Designing a nanobody against an Enterococcus EIIB protein

The target is the PTS transporter subunit EIIB from Enterococcus, part of a bacterial sugar uptake system. The site is a surface of strands and loops with a helix alongside.

Target sequence: MDYAKLASDIILAVGKDNLIAAAHCATRLRLVLKDNTKVNQKALDENPNVKGTFKIDGQYQVIIGAGDVNFVYDELIKKLAFQSFQQTT

Starting nanobody: QVQLVESGGGLVQAGDSLRLSCAASGLTSSITLLGWFRQAPGREREFVASINLRSGKIYGTDSVKGRFAISRDNAKNTMYLQMNSLKPEDTAVYYCAAFDPDREEGSGFYWGQGTQVTVSS

A model of the two together, with the target as the first chain:
Amino acid sequence: MDYAKLASDIILAVGKDNLIAAAHCATRLRLVLKDNTKVNQKALDENPNVKGTFKIDGQYQVIIGAGDVNFVYDELIKKLAFQSFQQTT
Amino acid sequence: QVQLVESGGGLVQAGDSLRLSCAASGLTSSITLLGWFRQAPGREREFVASINLRSGKIYGTDSVKGRFAISRDNAKNTMYLQMNSLKPEDTAVYYCAAFDPDREEGSGFYWGQGTQVTVSS
């Protein structure tokens, strides 16, 4: 599994400007989005590395799988955090 | 313990303004975001607006952009949602929310009890 590519695919599917915050549990990314209806659901449904998605109380959750989710989350945070950090220098 | 108490809801007419307040107490250092969500009957709870507590960056969903403004009074630990040019489709229960990415319960959210906003045509 290419974790950096999967993180990029998820950001593209949910929209970079739509993604407000992220966390993860043992198997799932937990994403806080501005608007859950703007997610390219078909792109996520067709991604072989996305095991499922669901919406719960203001979050959009993406099922990755145990172990893999940690690496995908780290890549996702790097893509968002490095851009913000570098912009302030 | 985290407590969130909303106030300021009511029945108004289309085009009116309303200001919601959220009194927040017991916020932990792991909470990264305060915000407003809303839920109309039979619909999913949806994001409205938020403030990132570290950066002060404000986010708002497109359907309320230019009409709603979120702000925070740090001295009073109170968050506000100024709602202008209200439409019947804004009718919902409005919830104050705090997001803690480290919290397992409630998918990381603390919720208030909600305040009803009803906008008649």

Numbering runs sequentially along each chain, without an antibody numbering scheme. Nothing here is measured in a lab: every structure and every verdict is a computer prediction.

At the start, the nanobody's framework residues F37, E44 and F47 rest on the target's G58, K55, and I20 and K34, respectively. Framework T61 hydrogen-bonds to the backbone of target K34, and D62 forms a salt bridge with target K38. From the binding loops, Y59 in CDR2 lies against target I20 and K34, while F99, P101, S107 and F109 in CDR3 cover target A21, A23, R30, V32, Q59 and Q61. Each step mutates the nanobody and is compared with the working design, the best so far.

1. What happens with R54S in CDR2 and D102R in CDR3? The pair is predicted to be advantageous and enters the working design. Neither position holds a steady contact with the target before or after. One loop loses a positive charge and the other trades negative for positive, but the contacts do not explain the gain.

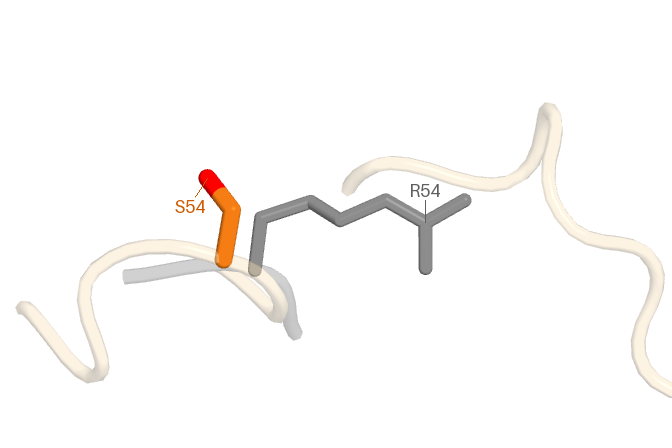
R54S, with no target residue near enough to draw; close-ups show old side chains in gray, new ones in orange and target residues in blue. These views use one predicted model apiece and draw its polar contacts as dashes; the text follows the consensus of the predictions, so the two can differ.

2. How about I58T in CDR2 with S107G in CDR3? The variant is less likely to bind, by the model, and is set aside. I58 has no steady contact, whereas S107 hydrogen-bonds to target R30, D57, Q59 and Q61. Losing the serine hydroxyl could matter, but the variant cannot be placed with confidence, and neither mutation can be singled out.

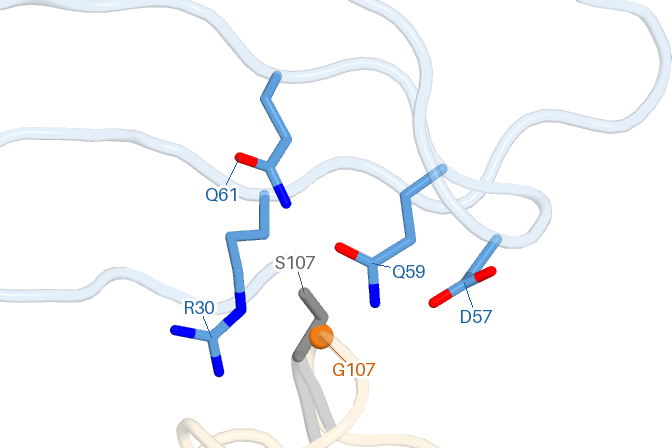
S107G with target R30, D57, Q59 and Q61.

3. Suppose S107G is paired with F99V, also in CDR3? This is predicted to be advantageous, and both are kept. F99 lay across target A21, A22, A23 and V32; valine only grazes A22 and A23. G107 gives up the serine's hydrogen bonds and brushes target A23, H24, C25 and R30. The nanobody shifts: F37 gains target V32, and framework R45 rests on target D57 and makes a backbone hydrogen bond with target G58. E44 leaves target K55, and F47 and T61 lose their contacts with target K34. Two smaller residues together may let the framework settle differently.

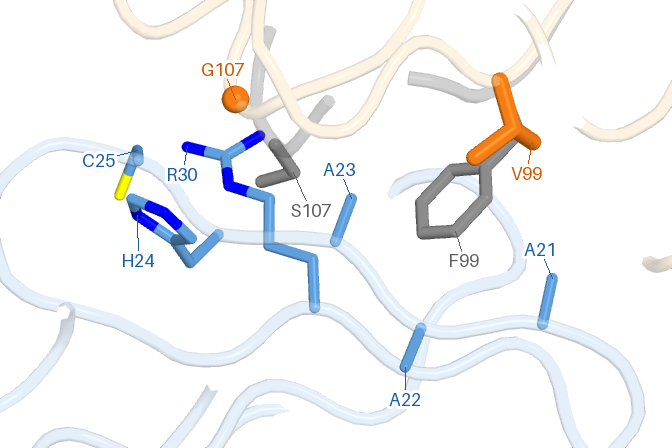
S107G and F99V with target A21, A22, A23, H24, C25 and R30, the old binder laid onto the new pose.

4. What do I31V in CDR1 and E104T in CDR3 do? By the model, they make binding more likely, so both carry forward. Position 31 has no steady contact either way. E104 rested on target C25 and A26, while threonine has no steady partner in this structure. Removing a charge from beside those nonpolar residues may help, though its share is unknown.

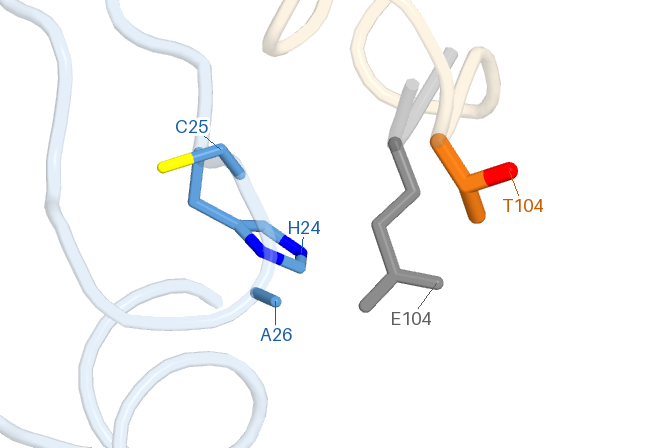
E104T with target H24, C25 and A26.

5. And L33F in CDR1 with F109Y in CDR3? The predicted effect is severely damaging, and neither stays. L33 sits on target I20 and A21, and phenylalanine also reaches target V32. Y109 keeps the old ring's contacts with target V32 and Q59, while adding packing on target R30 and a hydrogen bond to its backbone. Extra contact is no guarantee of improvement; the added bulk may fit poorly.

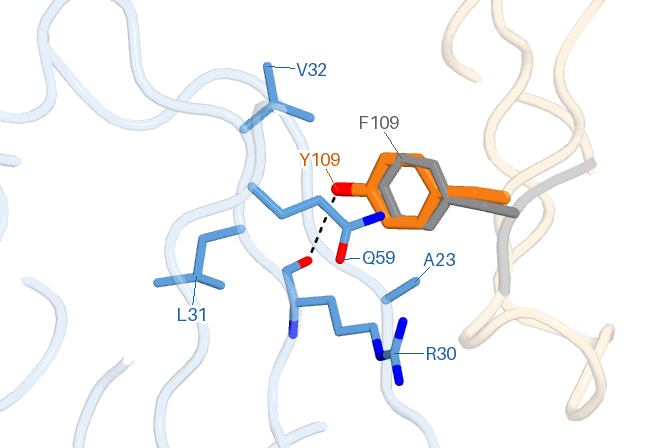
F109Y with target A23, R30, L31, V32 and Q59.

6. What if S54R, V99F and G107S restore three starting residues? The result is far less likely to bind, by the model, and is dropped. R54 only grazes target Q87. F99 again covers target A21 to A23 and V32, and S107 hydrogen-bonds to target R30 and Q59. The pose moves, restoring F47 on target K34 and the salt bridge from D62 to target K38, but taking R45 off target D57 and F47 off target V32. This suggests that the arrangement with small residues at 99 and 107 is preferred.

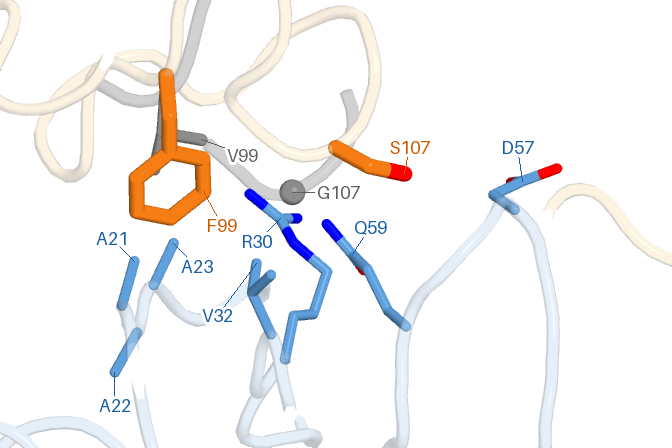
V99F and G107S with target A21, A22, A23, R30, V32, D57 and Q59.

7. How does the design take S50R and Y59F in CDR2, plus G108Y in CDR3? The trio is predicted to be highly damaging and is discarded. Beforehand, S50 brushes target I20, Y59 lies on target I20 and K34, and G108 skims target A23 and H24. No reliable pose emerges afterward. Two large side chains replace tiny ones next to the target, so crowding is plausible.

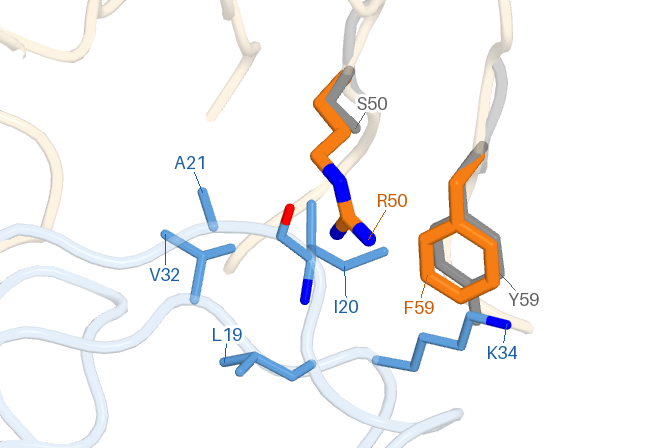
Y59F and S50R with target L19, I20, A21, V32 and K34, the variant laid onto the earlier pose.

8. What comes of G107S with F109Y? Binding becomes much less likely, by the model, and the working design stands. Each mutation adds a hydroxyl, one where G107 skims target A23 to C25 and R30, the other where F109 covers target V32 and Q59. With no dependable pose, we can only suspect that this surface has little room for them.

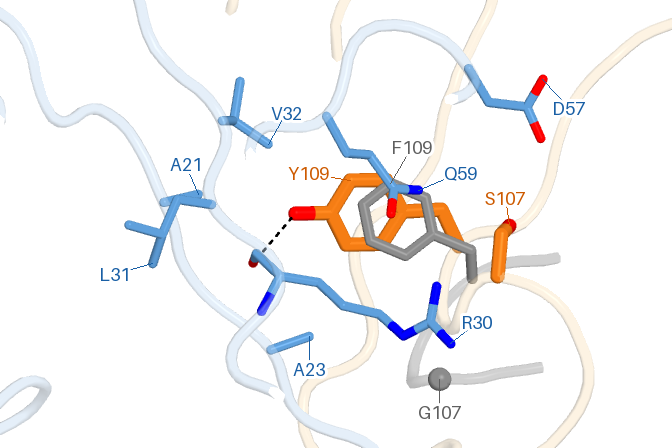
F109Y and G107S with target A21, A23, R30, L31, V32, D57 and Q59.

9. Where do L33R, G106T and G107A lead? They are predicted to be very damaging and are left behind. Arginine brings charge where leucine met the nonpolar target I20 and A21, and both CDR3 glycines, which brush target R30, acquire side chains. Any of these could interfere, but the model offers no convincing placement to inspect.

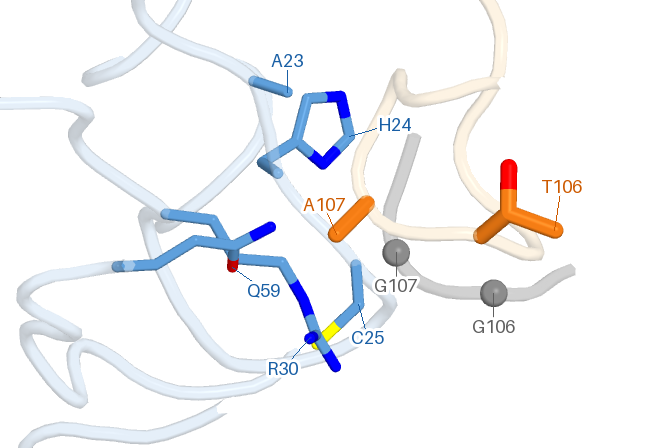
G107A and G106T with target A23, H24, C25, R30 and Q59.

10. What about V99H with G107F? This variant is much less likely to bind, by the model, so it goes no further. Rings replace two small residues that lightly touched the target's stretch from A21 to C25. The pose becomes uncertain, perhaps because CDR3 can no longer lie close.

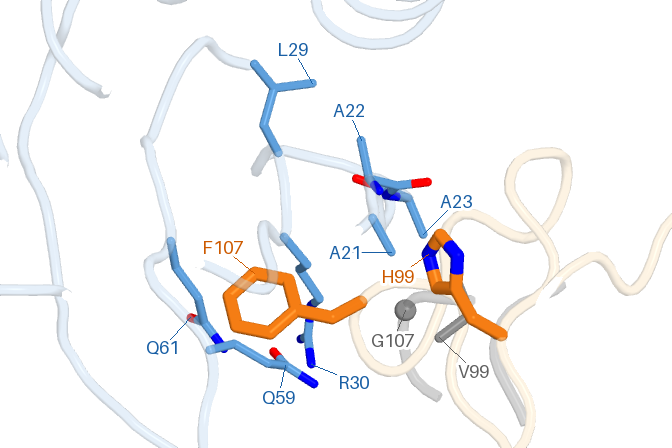
G107F and V99H with target A21, A22, A23, L29, R30, Q59 and Q61, the variant laid onto the earlier pose.

11. What does I58T do alone? It is predicted to be advantageous and joins the working design. Neither isoleucine nor the more polar threonine steadily touches the target, so contacts give no explanation. This mutation was part of the setback in step 2, a reminder that a combination's verdict need not apply to each member in another background.

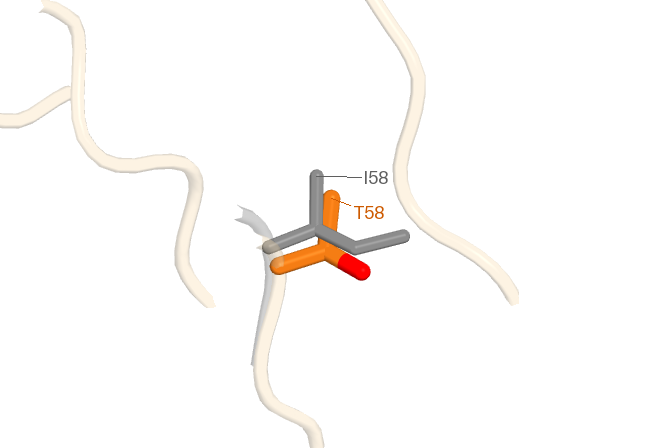
I58T, with no target residue near enough to draw.

12. How do T32H and L33V in CDR1 fare alongside S50Y? The model rates them strongly damaging, and they are not kept. Nanobody position 32 remains without a steady contact. L33 now only grazes target I20 and A21, whereas V33 sits against A21. Y50 presses on target I20, which serine merely brushed, and Y59 loses its own contact there. The new ring may displace a useful one.

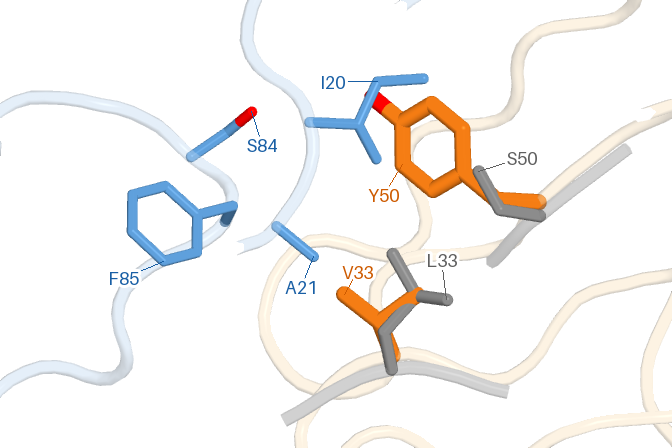
L33V and S50Y with target I20, A21, S84 and F85.

13. Suppose T32D accompanies G107F? The pair is predicted to be severely damaging and is dropped, with no trustworthy pose. T32 has no steady contact to lose, while G107 lies close to target A23 to C25 and R30. The ring is the likelier suspect, although the new negative charge is not cleared.

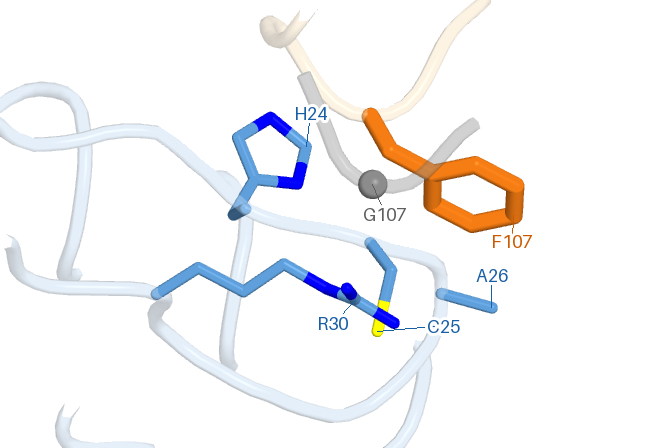
G107F with target H24, C25, A26 and R30.

14. What does G107L do by itself? It leaves the nanobody far less likely to bind, by the model, and glycine stays. The light contact with target A23 to C25 and R30 gives way to an uncertain pose. Here the loss belongs to a single mutation. The loop probably needs glycine's lack of a side chain, its backbone flexibility, or both.

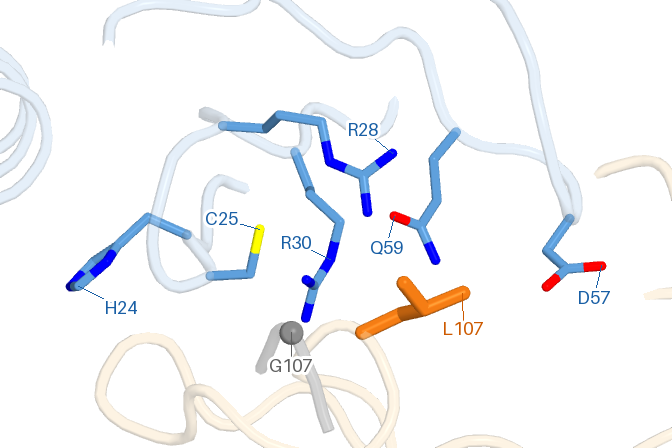
G107L with target H24, C25, R28, R30, D57 and Q59.

15. What follows from S54R and S55D in CDR2, with R103Y in CDR3? The set is predicted to be advantageous, and all three are adopted. None of these positions has a steady target contact before or after, leaving the gain unexplained. Since arginine returns at 54, that position shows no consistent preference between arginine and serine.

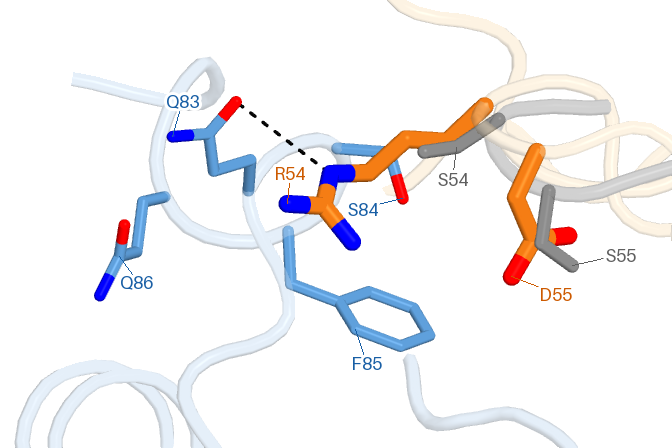
S54R and S55D with target Q83, S84, F85 and Q86.

16. And S50I with T104H? By the model, binding is far less likely, so both are set aside. Isoleucine makes firmer contact with target I20 than serine did. T104 by now rests on target H24, as does its histidine replacement, but P101 loses its contact with Y73 on the target's helix. The bulkier residues may tilt the nanobody away from that support.

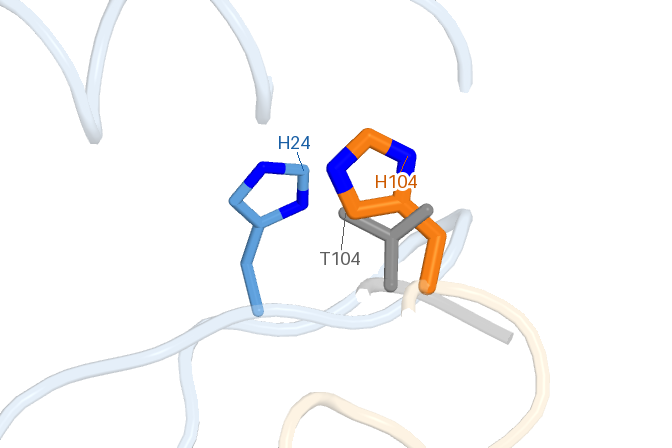
T104H with target H24.

17. What is the effect of S50D, Y59T and T104I? It is predicted to be highly damaging, and the working design is unchanged. Like serine, D50 grazes target I20; T59 still meets target I20 and K34; and I104 extends from target H24 to C25. R45 also gains packing on target G58. These contacts hardly explain the loss, though placing a charge beside I20 or giving up the broad tyrosine ring could be costly.

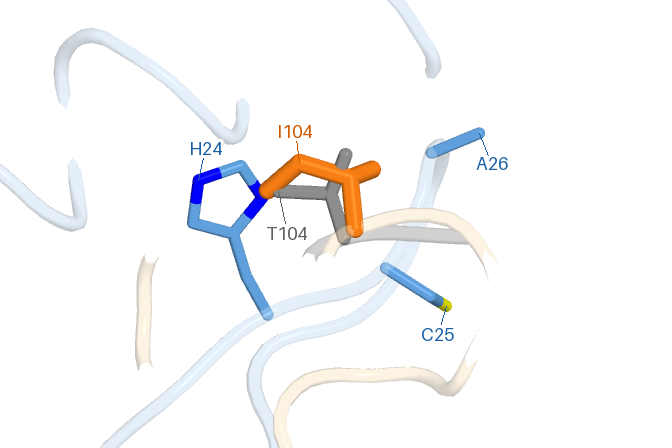
T104I with target H24, C25 and A26.

18. How does P101S combine with G107F? The variant is much less likely to bind, by the model, and is discarded. Proline rested on target Y73, while serine only brushes target H24 and Y73. F107 lies against target R30 but loses glycine's light contact with target A23 to C25. The loop may be both loosened and pushed outward.

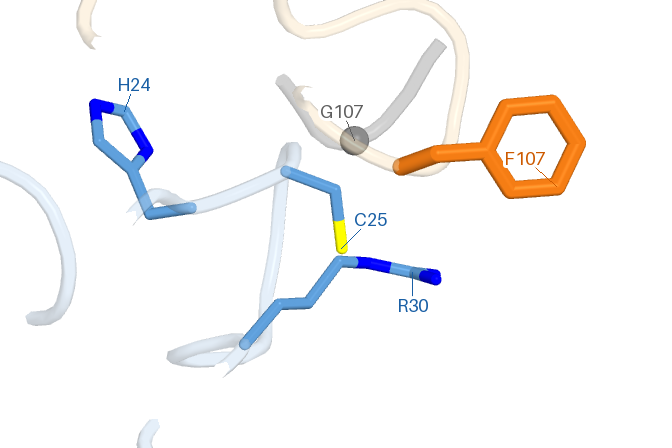
G107F with target H24, C25 and R30.

19. What happens with P101I, R102G and G107N? Together they are predicted to be severely damaging, and none is kept. Position 101 moves from target Y73 to I77, and 102 stays without a steady contact. N107 presses on target C25 and R30, F109 gains target A23, and T104 leaves target H24. CDR3 appears to be reseated less favorably.

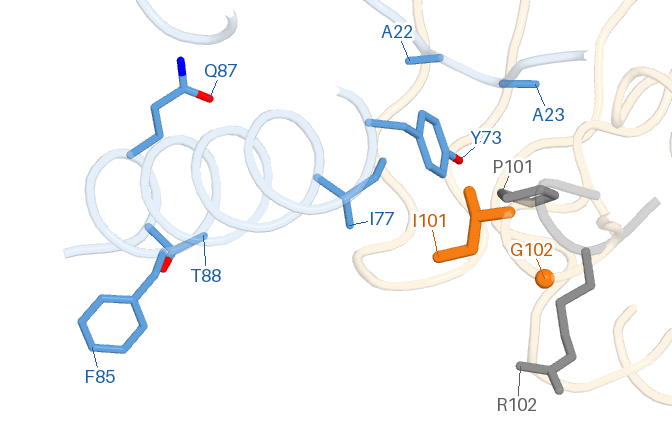
P101I and R102G with target A22, A23, Y73, I77, F85, Q87 and T88.

The best design overall is the one from step 15. It carries I31V, S55D, I58T, F99V, D102R, R103Y, E104T and S107G, has a confidently predicted interface, and is far more likely to bind than the start, by the model.

Final nanobody: QVQLVESGGGLVQAGDSLRLSCAASGLTSSVTLLGWFRQAPGREREFVASINLRDGKTYGTDSVKGRFAISRDNAKNTMYLQMNSLKPEDTAVYYCAAVDPRYTEGGGFYWGQGTQVTVSS

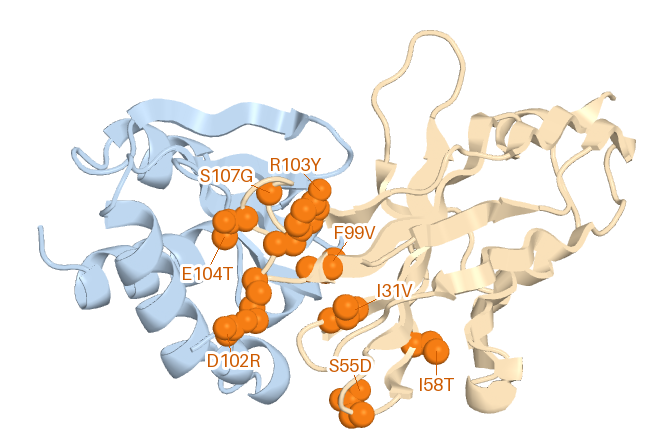
The whole final complex, with the target pale blue, the binder pale orange and side chains that differ from the start as orange spheres.

So what does this target want? The predictions favor aromatic side chains over its nonpolar strand surface: F37 on target V32 and G58, F47 on target I20 and V32, Y59 on target I20 and K34, and F109 on target V32 and Q59. R45 supports them by lying along target D57 and bonding backbone to backbone with target G58. In CDR3, they favor compact residues: V99 on target A21, a rigid P101 on target Y73, T104 on target H24, and glycine at 107.

The predictions argue most clearly against a side chain at 107 once valine occupies 99. They also discourage bulk or charge at 50, replacing L33 or P101, a ring at 99 and a hydroxyl on F109, although those changes were only tried in combination. A close fit of small loop residues beside an aromatic framework is favored over simply adding contacts.